Tuning a minibinder against a bifunctional metallophosphatase/5'-nucleotidase

The target is a bifunctional metallophosphatase/5'-nucleotidase, or possibly one domain of it: MIWHGATPRFPMLGGYARIAGYFKKVRAERPDAVVALDNGDTFHGTYAAVSSRGEALVPLTNALGLDAMTAHWEFAWGPAHFRALAKRLDYPVLAVNCFDLKTGRRPFRPSRIIERGGVRIGVVGIAATILDKTMPPHFSEGLRFTNGDKELPREIRRLRQKERVDLIVVLSHLGLPQDIKLAGLVDGLDVIL

The starting binder has 63 residues: MSSSKRIVPVIHKRNKDVELESSEFVPELSVLVLDLLIVKKGKIITILYLAKGAESAEIYYID

Predicted complex (target, then binder):
């Protein structure tokens, strides 16, 4: 999967090339001032992703220079498979609301602090909660997802008070009604995507 | 939200220290790169947000 003269003929790789070109252009125009984020659904829903169970996309997404993502359909082959894929990424999967049922600990970190352009940016991820209601049970095997009502305010307070971040961006897969509710729970967030 | 197109909601909780401007790039059907320019205390940050399943975004401002 070499970018210029050897790009495979899968259609989604062509779209990948255009994304990478745009990222390169913006980064050249705005040096040291770009944070690149992914809403998820990267490893499911395309022919190459489905045929390789997400493996084919790892080197492509790593080449984009992403700083963080959150998750939605990435659990299609089960949490164990997705956690193995996540270990190969150059950036973290964020999920403030995801917990291991057995240990009670988070398998994915809640947030990442990124310093760019003289700004300390706290990025917090909220994974989609509908995995256990609309998806087959193996999507959430061994995991519990909350709606984030307690976890998000607590993490934002930590980022503001302890880590002294300047800007807070929340990556959400919850949809507009829930995003509005979460924005009302805390005073410290700036943007929900 | 339009039933014929998927729109990414962007919520900006208003803060006098933060200003937001957006533009969009659609490299292929149902793939959106949202280019958010954020000004914080005179410093400028760009967020490039890759959103699958969408072709546009809407910004909702709340207090």
């Amino acid at each position: 999967m070499i970018w210029h003269g050897a790009t495979p003929r899968f259609p989604m790789l062509g779209g990948y090339a255009r994304i990478a070109g745009y990222f390169k252009k913006v980064r050249a125009e705005r040096p040291d001032a770009v944070v690149a984020l992914d809403n998820g659904d990267t490893f499911h829903g395309t022919y190459a992703a489905v045929s390789s169970r997400g493996e084919a996309l790892v080197p492509l997404t790593n080449a984009l220079g992403l700083d963080a993502m959150t998750a939605h359909w990435e659990f299609a082959w089960g949490p164990a498979h997705f956690r193995a894929l996540a270990k190969r990424l150059d950036y973290p999967v964020l999920a403030v609301n995801c917990f291991d049922l057995k240990t009670g600990r988070r398998p994915f970190r809640p947030s990442r602090i990124i310093e760019r352009g003289g700004v300390r940016i706290g990025v917090v991820g909220i994974a989609a909660t509908i995995l256990d209601k609309t998806m087959p049970p193996h999507f959430s095997e061994g995991l519990r997802f909350t709606n984030g009502d307690k976890e998000l305010p607590r993490e934002i307070r930590r980022l503001r008070q302890k880590e002294r971040v300047d800007l807070i961006v929340v990556l959400s897969h919850l949809g507009l009604p829930q995003d509005i509710k979460l924005a009302g729970l805390v005073d410290g967030l700036d943007v929900i995507l | 939200m339009s039933s014929s197109k998927r729109i990414v909601p962007v919520i900006h909780k208003r803060n006098k220290d933060v200003e937001l401007e957006s533009s969009e790039f659609v490299p292929e059907l149902s793939v959106l790169v949202l280019d958010l320019l954020i000004v914080k205390k005179g410093k400028i940050i760009t967020i490039l947000y890759l959103a699958k399943g969408a072709e546009s975004a809407e910004i909702y401002y709340i207090d």

The site combines exposed strands with flanking helices. The binder's first strand makes backbone hydrogen bonds with target D190 and I192, and its fourth strand pairs with the target from A33 to N39. Around them lie nonpolar target side chains such as I19, F23, L167, L176 and L193.

All structures and binding outcomes here are computed rather than measured. Each design is made from the template, meaning the best binder so far, and compared with it.

The first design combines I11Y and Y60M, and is predicted to bind about as strongly as the template. Binder I11 rests against target L176, D179 and I180 and pairs with the backbone of I192. Its tyrosine replacement holds no lasting contact, but binder M60 takes over most of that role, which may explain the tie. Neither change is kept.

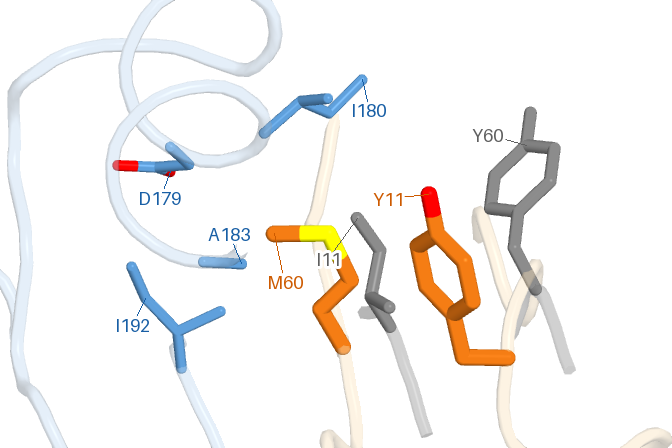
I11Y and Y60M near target D179, I180 and I192, with the old binder overlaid on the new pose, old side chains gray, new ones orange and target residues blue. Each close-up shows one of several predicted models, with close polar atoms joined by dashes; only those that persist from model to model count as bonds in the text.

With L50A in place, the target is expected to be engaged about as well as before. Alanine gives up the leucine's contacts with target I19 and D38 and its backbone bond to N39, while still pairing with L37. The larger side chain seems dispensable, but the template stays unchanged.

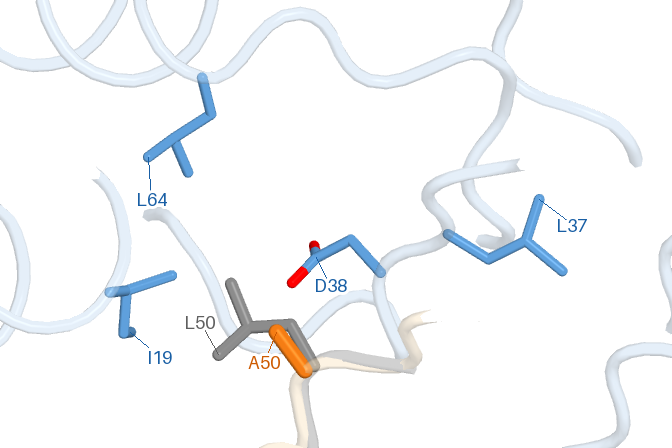
L50A beside target I19, L37, D38 and L64.

For V18Y with P27W, the prediction is a decrease in binding. Binder V18 touches target L167, while binder P27 meets target I19 and bonds through its backbone to R18. Neither aromatic replacement finds a stable partner. Either could be too bulky, and both are dropped.

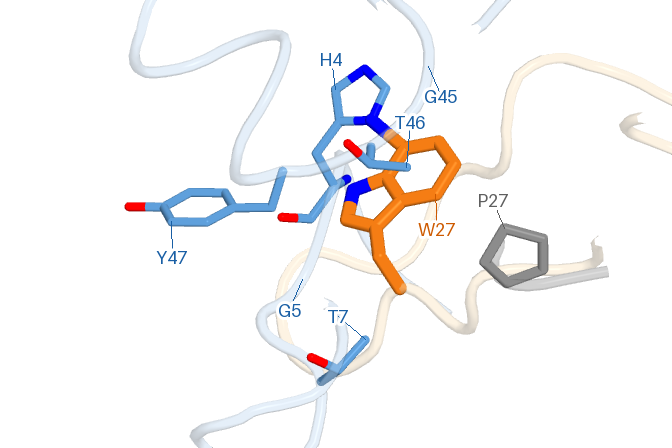
P27W with target H4, T7, T46 and Y47, the old binder overlaid on the new pose.

Where I62R is made, predicted affinity is roughly preserved. Isoleucine only grazes target A183, and the longer arginine settles against it. That closer contact apparently adds little, and the change is not kept.

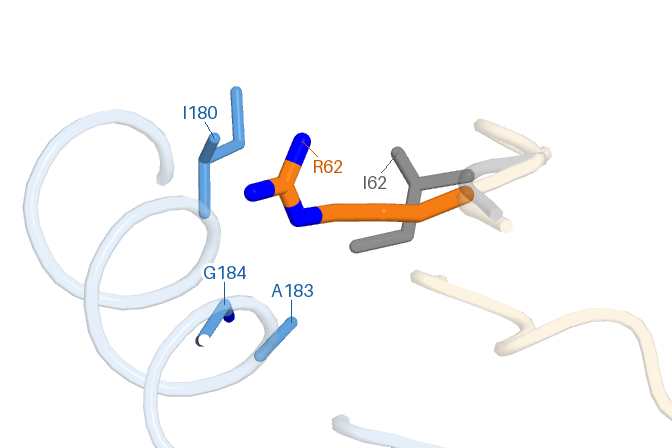
I62R near target I180, A183 and G184.

The design with I11V and K52S looks like a better binder in the prediction. Valine, one carbon smaller, leaves target L176, D179 and I180 and leans on I192, keeping the backbone bond there. Serine loses the lysine's salt bridge to target D38, but retains bonds to N39 and G40 and touches D41. Elsewhere, binder E24 gains a salt bridge to target R18. This comparison cannot divide the credit, and both changes enter the template.

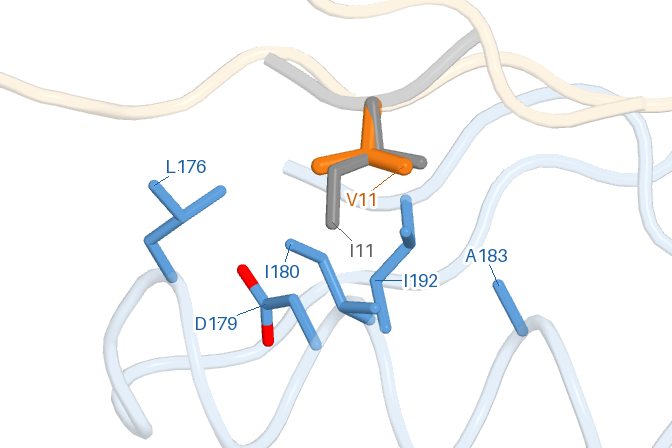
I11V among target L176, D179, I180 and I192.

With R6V and T46M, the modelled interface is likely on a par with the template's. Binder R6 only brushes target H173, so valine has little to lose. Methionine at binder position 46 gives up a hydrogen bond to target R30 but keeps the backbone pairing with A33 and V35, which may matter more. Neither change is carried forward.

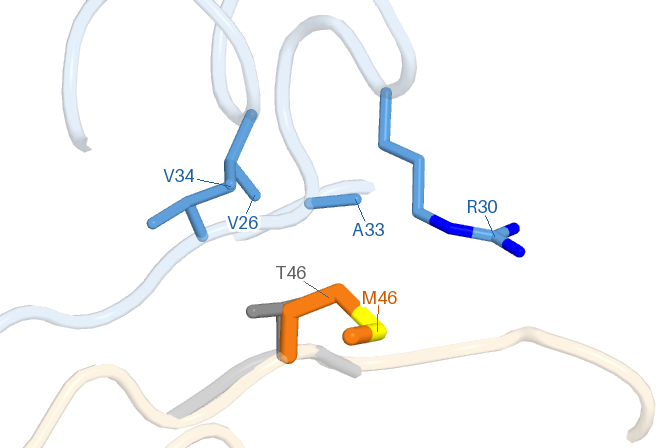
T46M beside target V26, R30, A33 and V34.

V11I restores the original isoleucine, and this design is predicted to bind less strongly than the template. The side chain returns to target L176, D179 and I180, the binder shifts, and its salt bridge to target R18 disappears. Because binder S52 is unchanged, this isolates a benefit of valine, which stays. The smaller residue may let the whole binder sit more favorably.

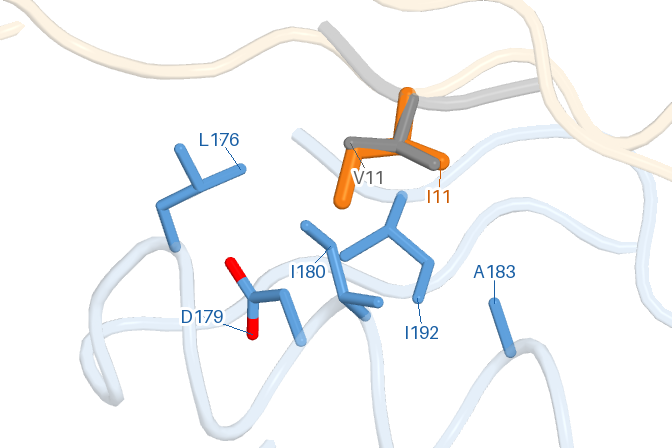
V11I with target L176, D179, I180 and I192.

With F25Q and K40R in place, modelled engagement is about the same. Phenylalanine skims target R18, whereas glutamine bonds to it through the backbone. Arginine preserves the lysine's salt bridge to target D190 and adds a bond to the D166 backbone, but sits near the similarly charged R160. These effects may offset each other, and the template stands.

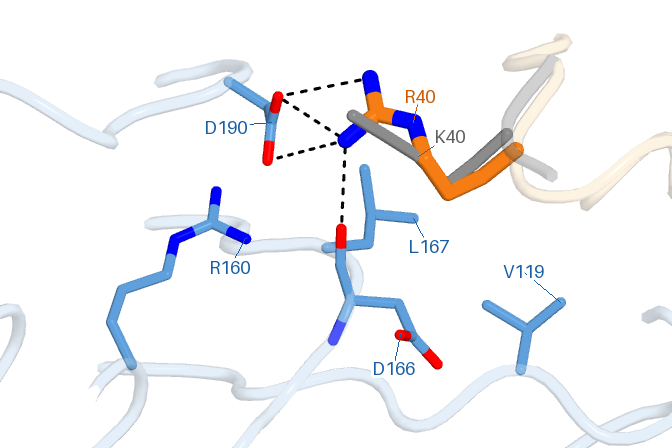
K40R among target V119, R160, D166, L167 and D190.

For S52H, computed binding decreases. Histidine keeps the serine's contacts with target G40 and D41 and reaches T42, but loses the backbone bond to N39. The rigid ring may fit this loop less comfortably, though contacts also change elsewhere. Serine stays.

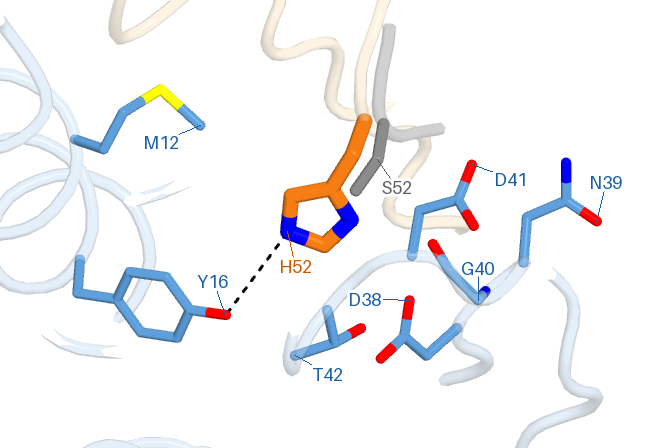
S52H beside target D38, N39, G40, D41 and T42.

Where L36A is made, predicted affinity climbs. Leucine lies against target L193, while alanine meets L167 instead. Binder H12 and N15 gain hydrogen bonds to target D190, although links to target R18 and Y22 are lost. Trimming the side chain plausibly lets the binder settle toward that aspartate. L36A joins the template.

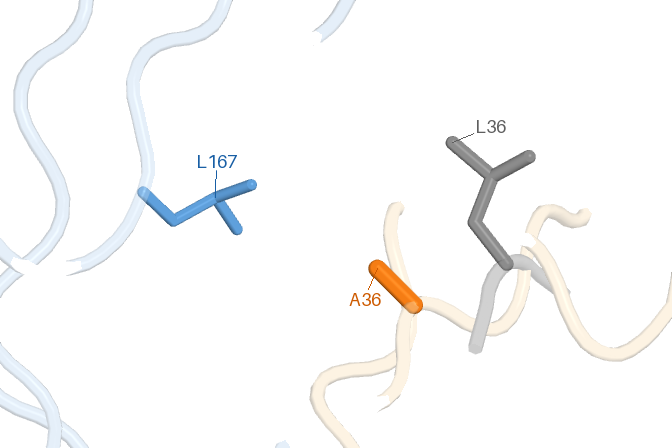
L36A and target L167, with the old binder overlaid on the new pose.

The design pairing V11I with S52K looks like a far worse binder in the prediction. Isoleucine adds contacts with target D179 and I180, and lysine adds bonds to the backbone of target D41 and H44. Yet binder H12 and N15 let go of target D190, and binder K13 loses its salt bridge to target D187. The benefit of L36A thus seems to depend on one or both earlier changes, which remain.

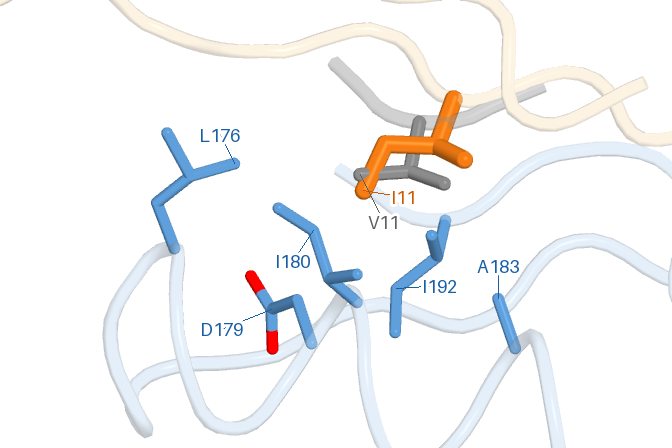
V11I near target D179, I180, A183 and I192.

With L29Y, the modelled interface is likely far worse than the template's. Binder L29 nestles against target R18, I19 and Y22 on a helix. Tyrosine instead contacts target T46, with the binder in a different pose. The helix surface may not accommodate the larger, more polar ring, and leucine is retained.

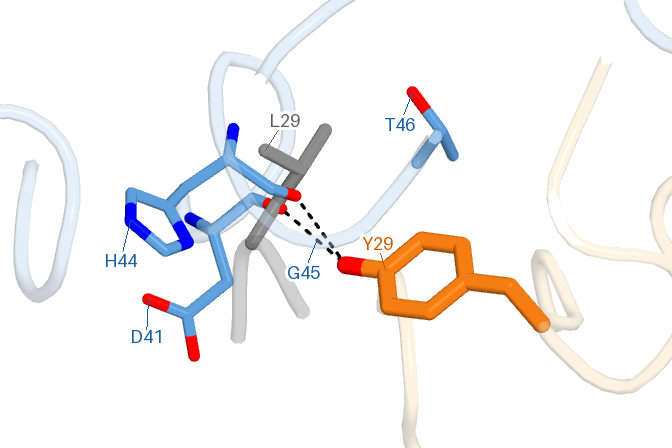
L29Y with target D41, H44, G45 and T46, the old binder overlaid on the new pose.

The V10W design is predicted to bind far less strongly than the template. Valine sits against target L193, whereas tryptophan reaches L176 and I180. The binder shifts, losing the bonds from its V11 and H12 to the target backbone. The large ring probably pulls the first strand out of alignment, and the change is discarded.

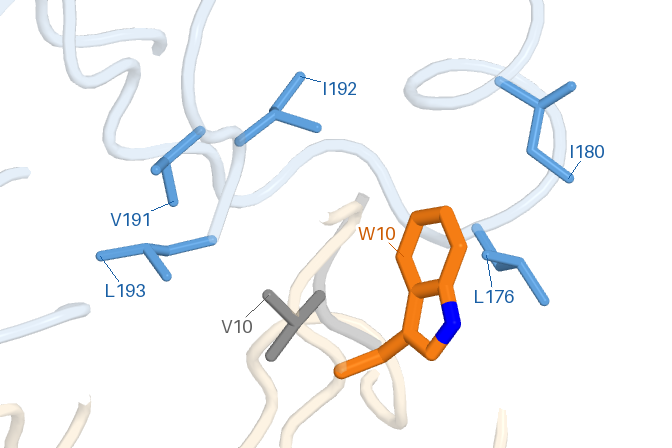
V10W among target L176, I180, I192 and L193.

With H12F in place, the target is expected to be engaged far less well. Histidine hydrogen bonds to the backbone of target D190. Phenylalanine touches target V191, but its ring has no polar atom to make that bond. Nearby links from binder K13 and N15 also break, suggesting that this polar cluster works as a unit. Histidine stays.

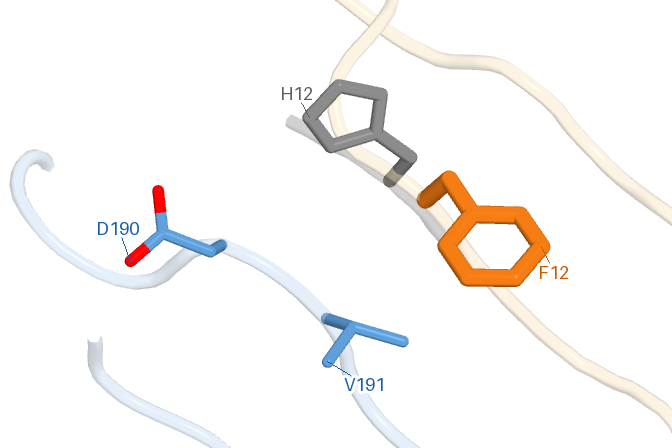
H12F beside target D190 and V191.

For P9Y with K43T, predicted binding is essentially unchanged. Tyrosine rests on target L176 as proline does. Threonine keeps the lysine's contact with target V119 but loses a bond to the G117 backbone. The retained packing may be enough, and neither change is adopted.

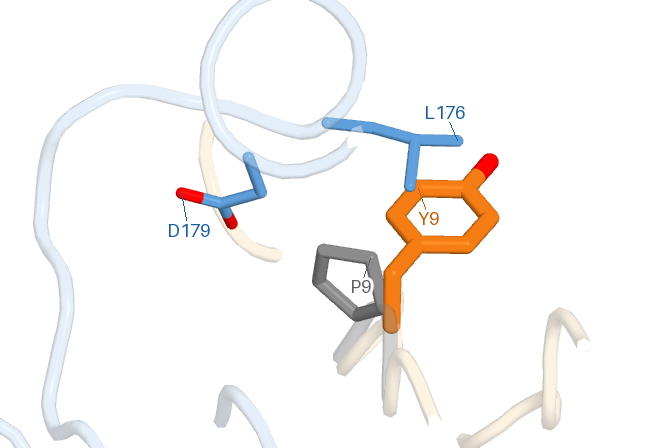
P9Y near target L176 and D179.

The best design overall carries I11V, L36A and K52S, has a confidently modelled interface, and is predicted to bind far better than the start: MSSSKRIVPVVHKRNKDVELESSEFVPELSVLVLDALIVKKGKIITILYLASGAESAEIYYID

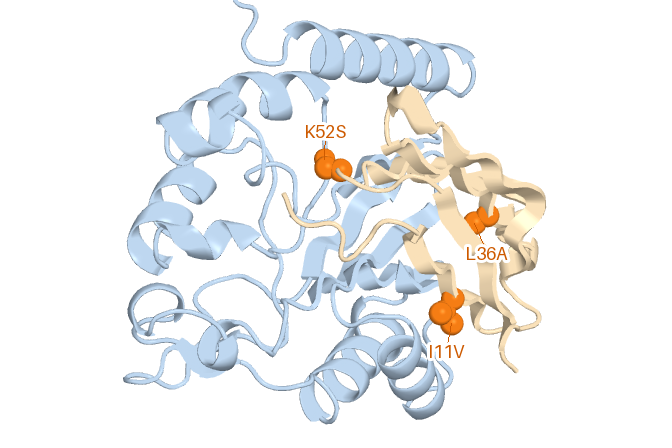
The final complex, with the target pale blue, the binder pale orange and side chains that differ from the start shown as orange spheres.

The predictions favor a binder anchored by backbone pairing, with its positions 11 and 13 against target I192 and D190, and its positions 46, 48 and 50 along target A33 to N39. Binder L48 and Y49 pack broadly there, though neither is varied. Beside target D187 and D190, the favored arrangement is polar, built from binder H12, K13 and N15.

Elsewhere on the binder, the predictions favor modest side chains: valine at 10 and 11, leucine at 29, alanine at 36 and serine rather than histidine at 52. Binder positions 6, 9, 25, 40, 43, 46, 50 and 62 tolerate the replacements tried. The main things to avoid are bulky rings at binder positions 10 and 29 and the loss of hydrogen bonding at 12, where new local contacts come with a much poorer predicted fit overall.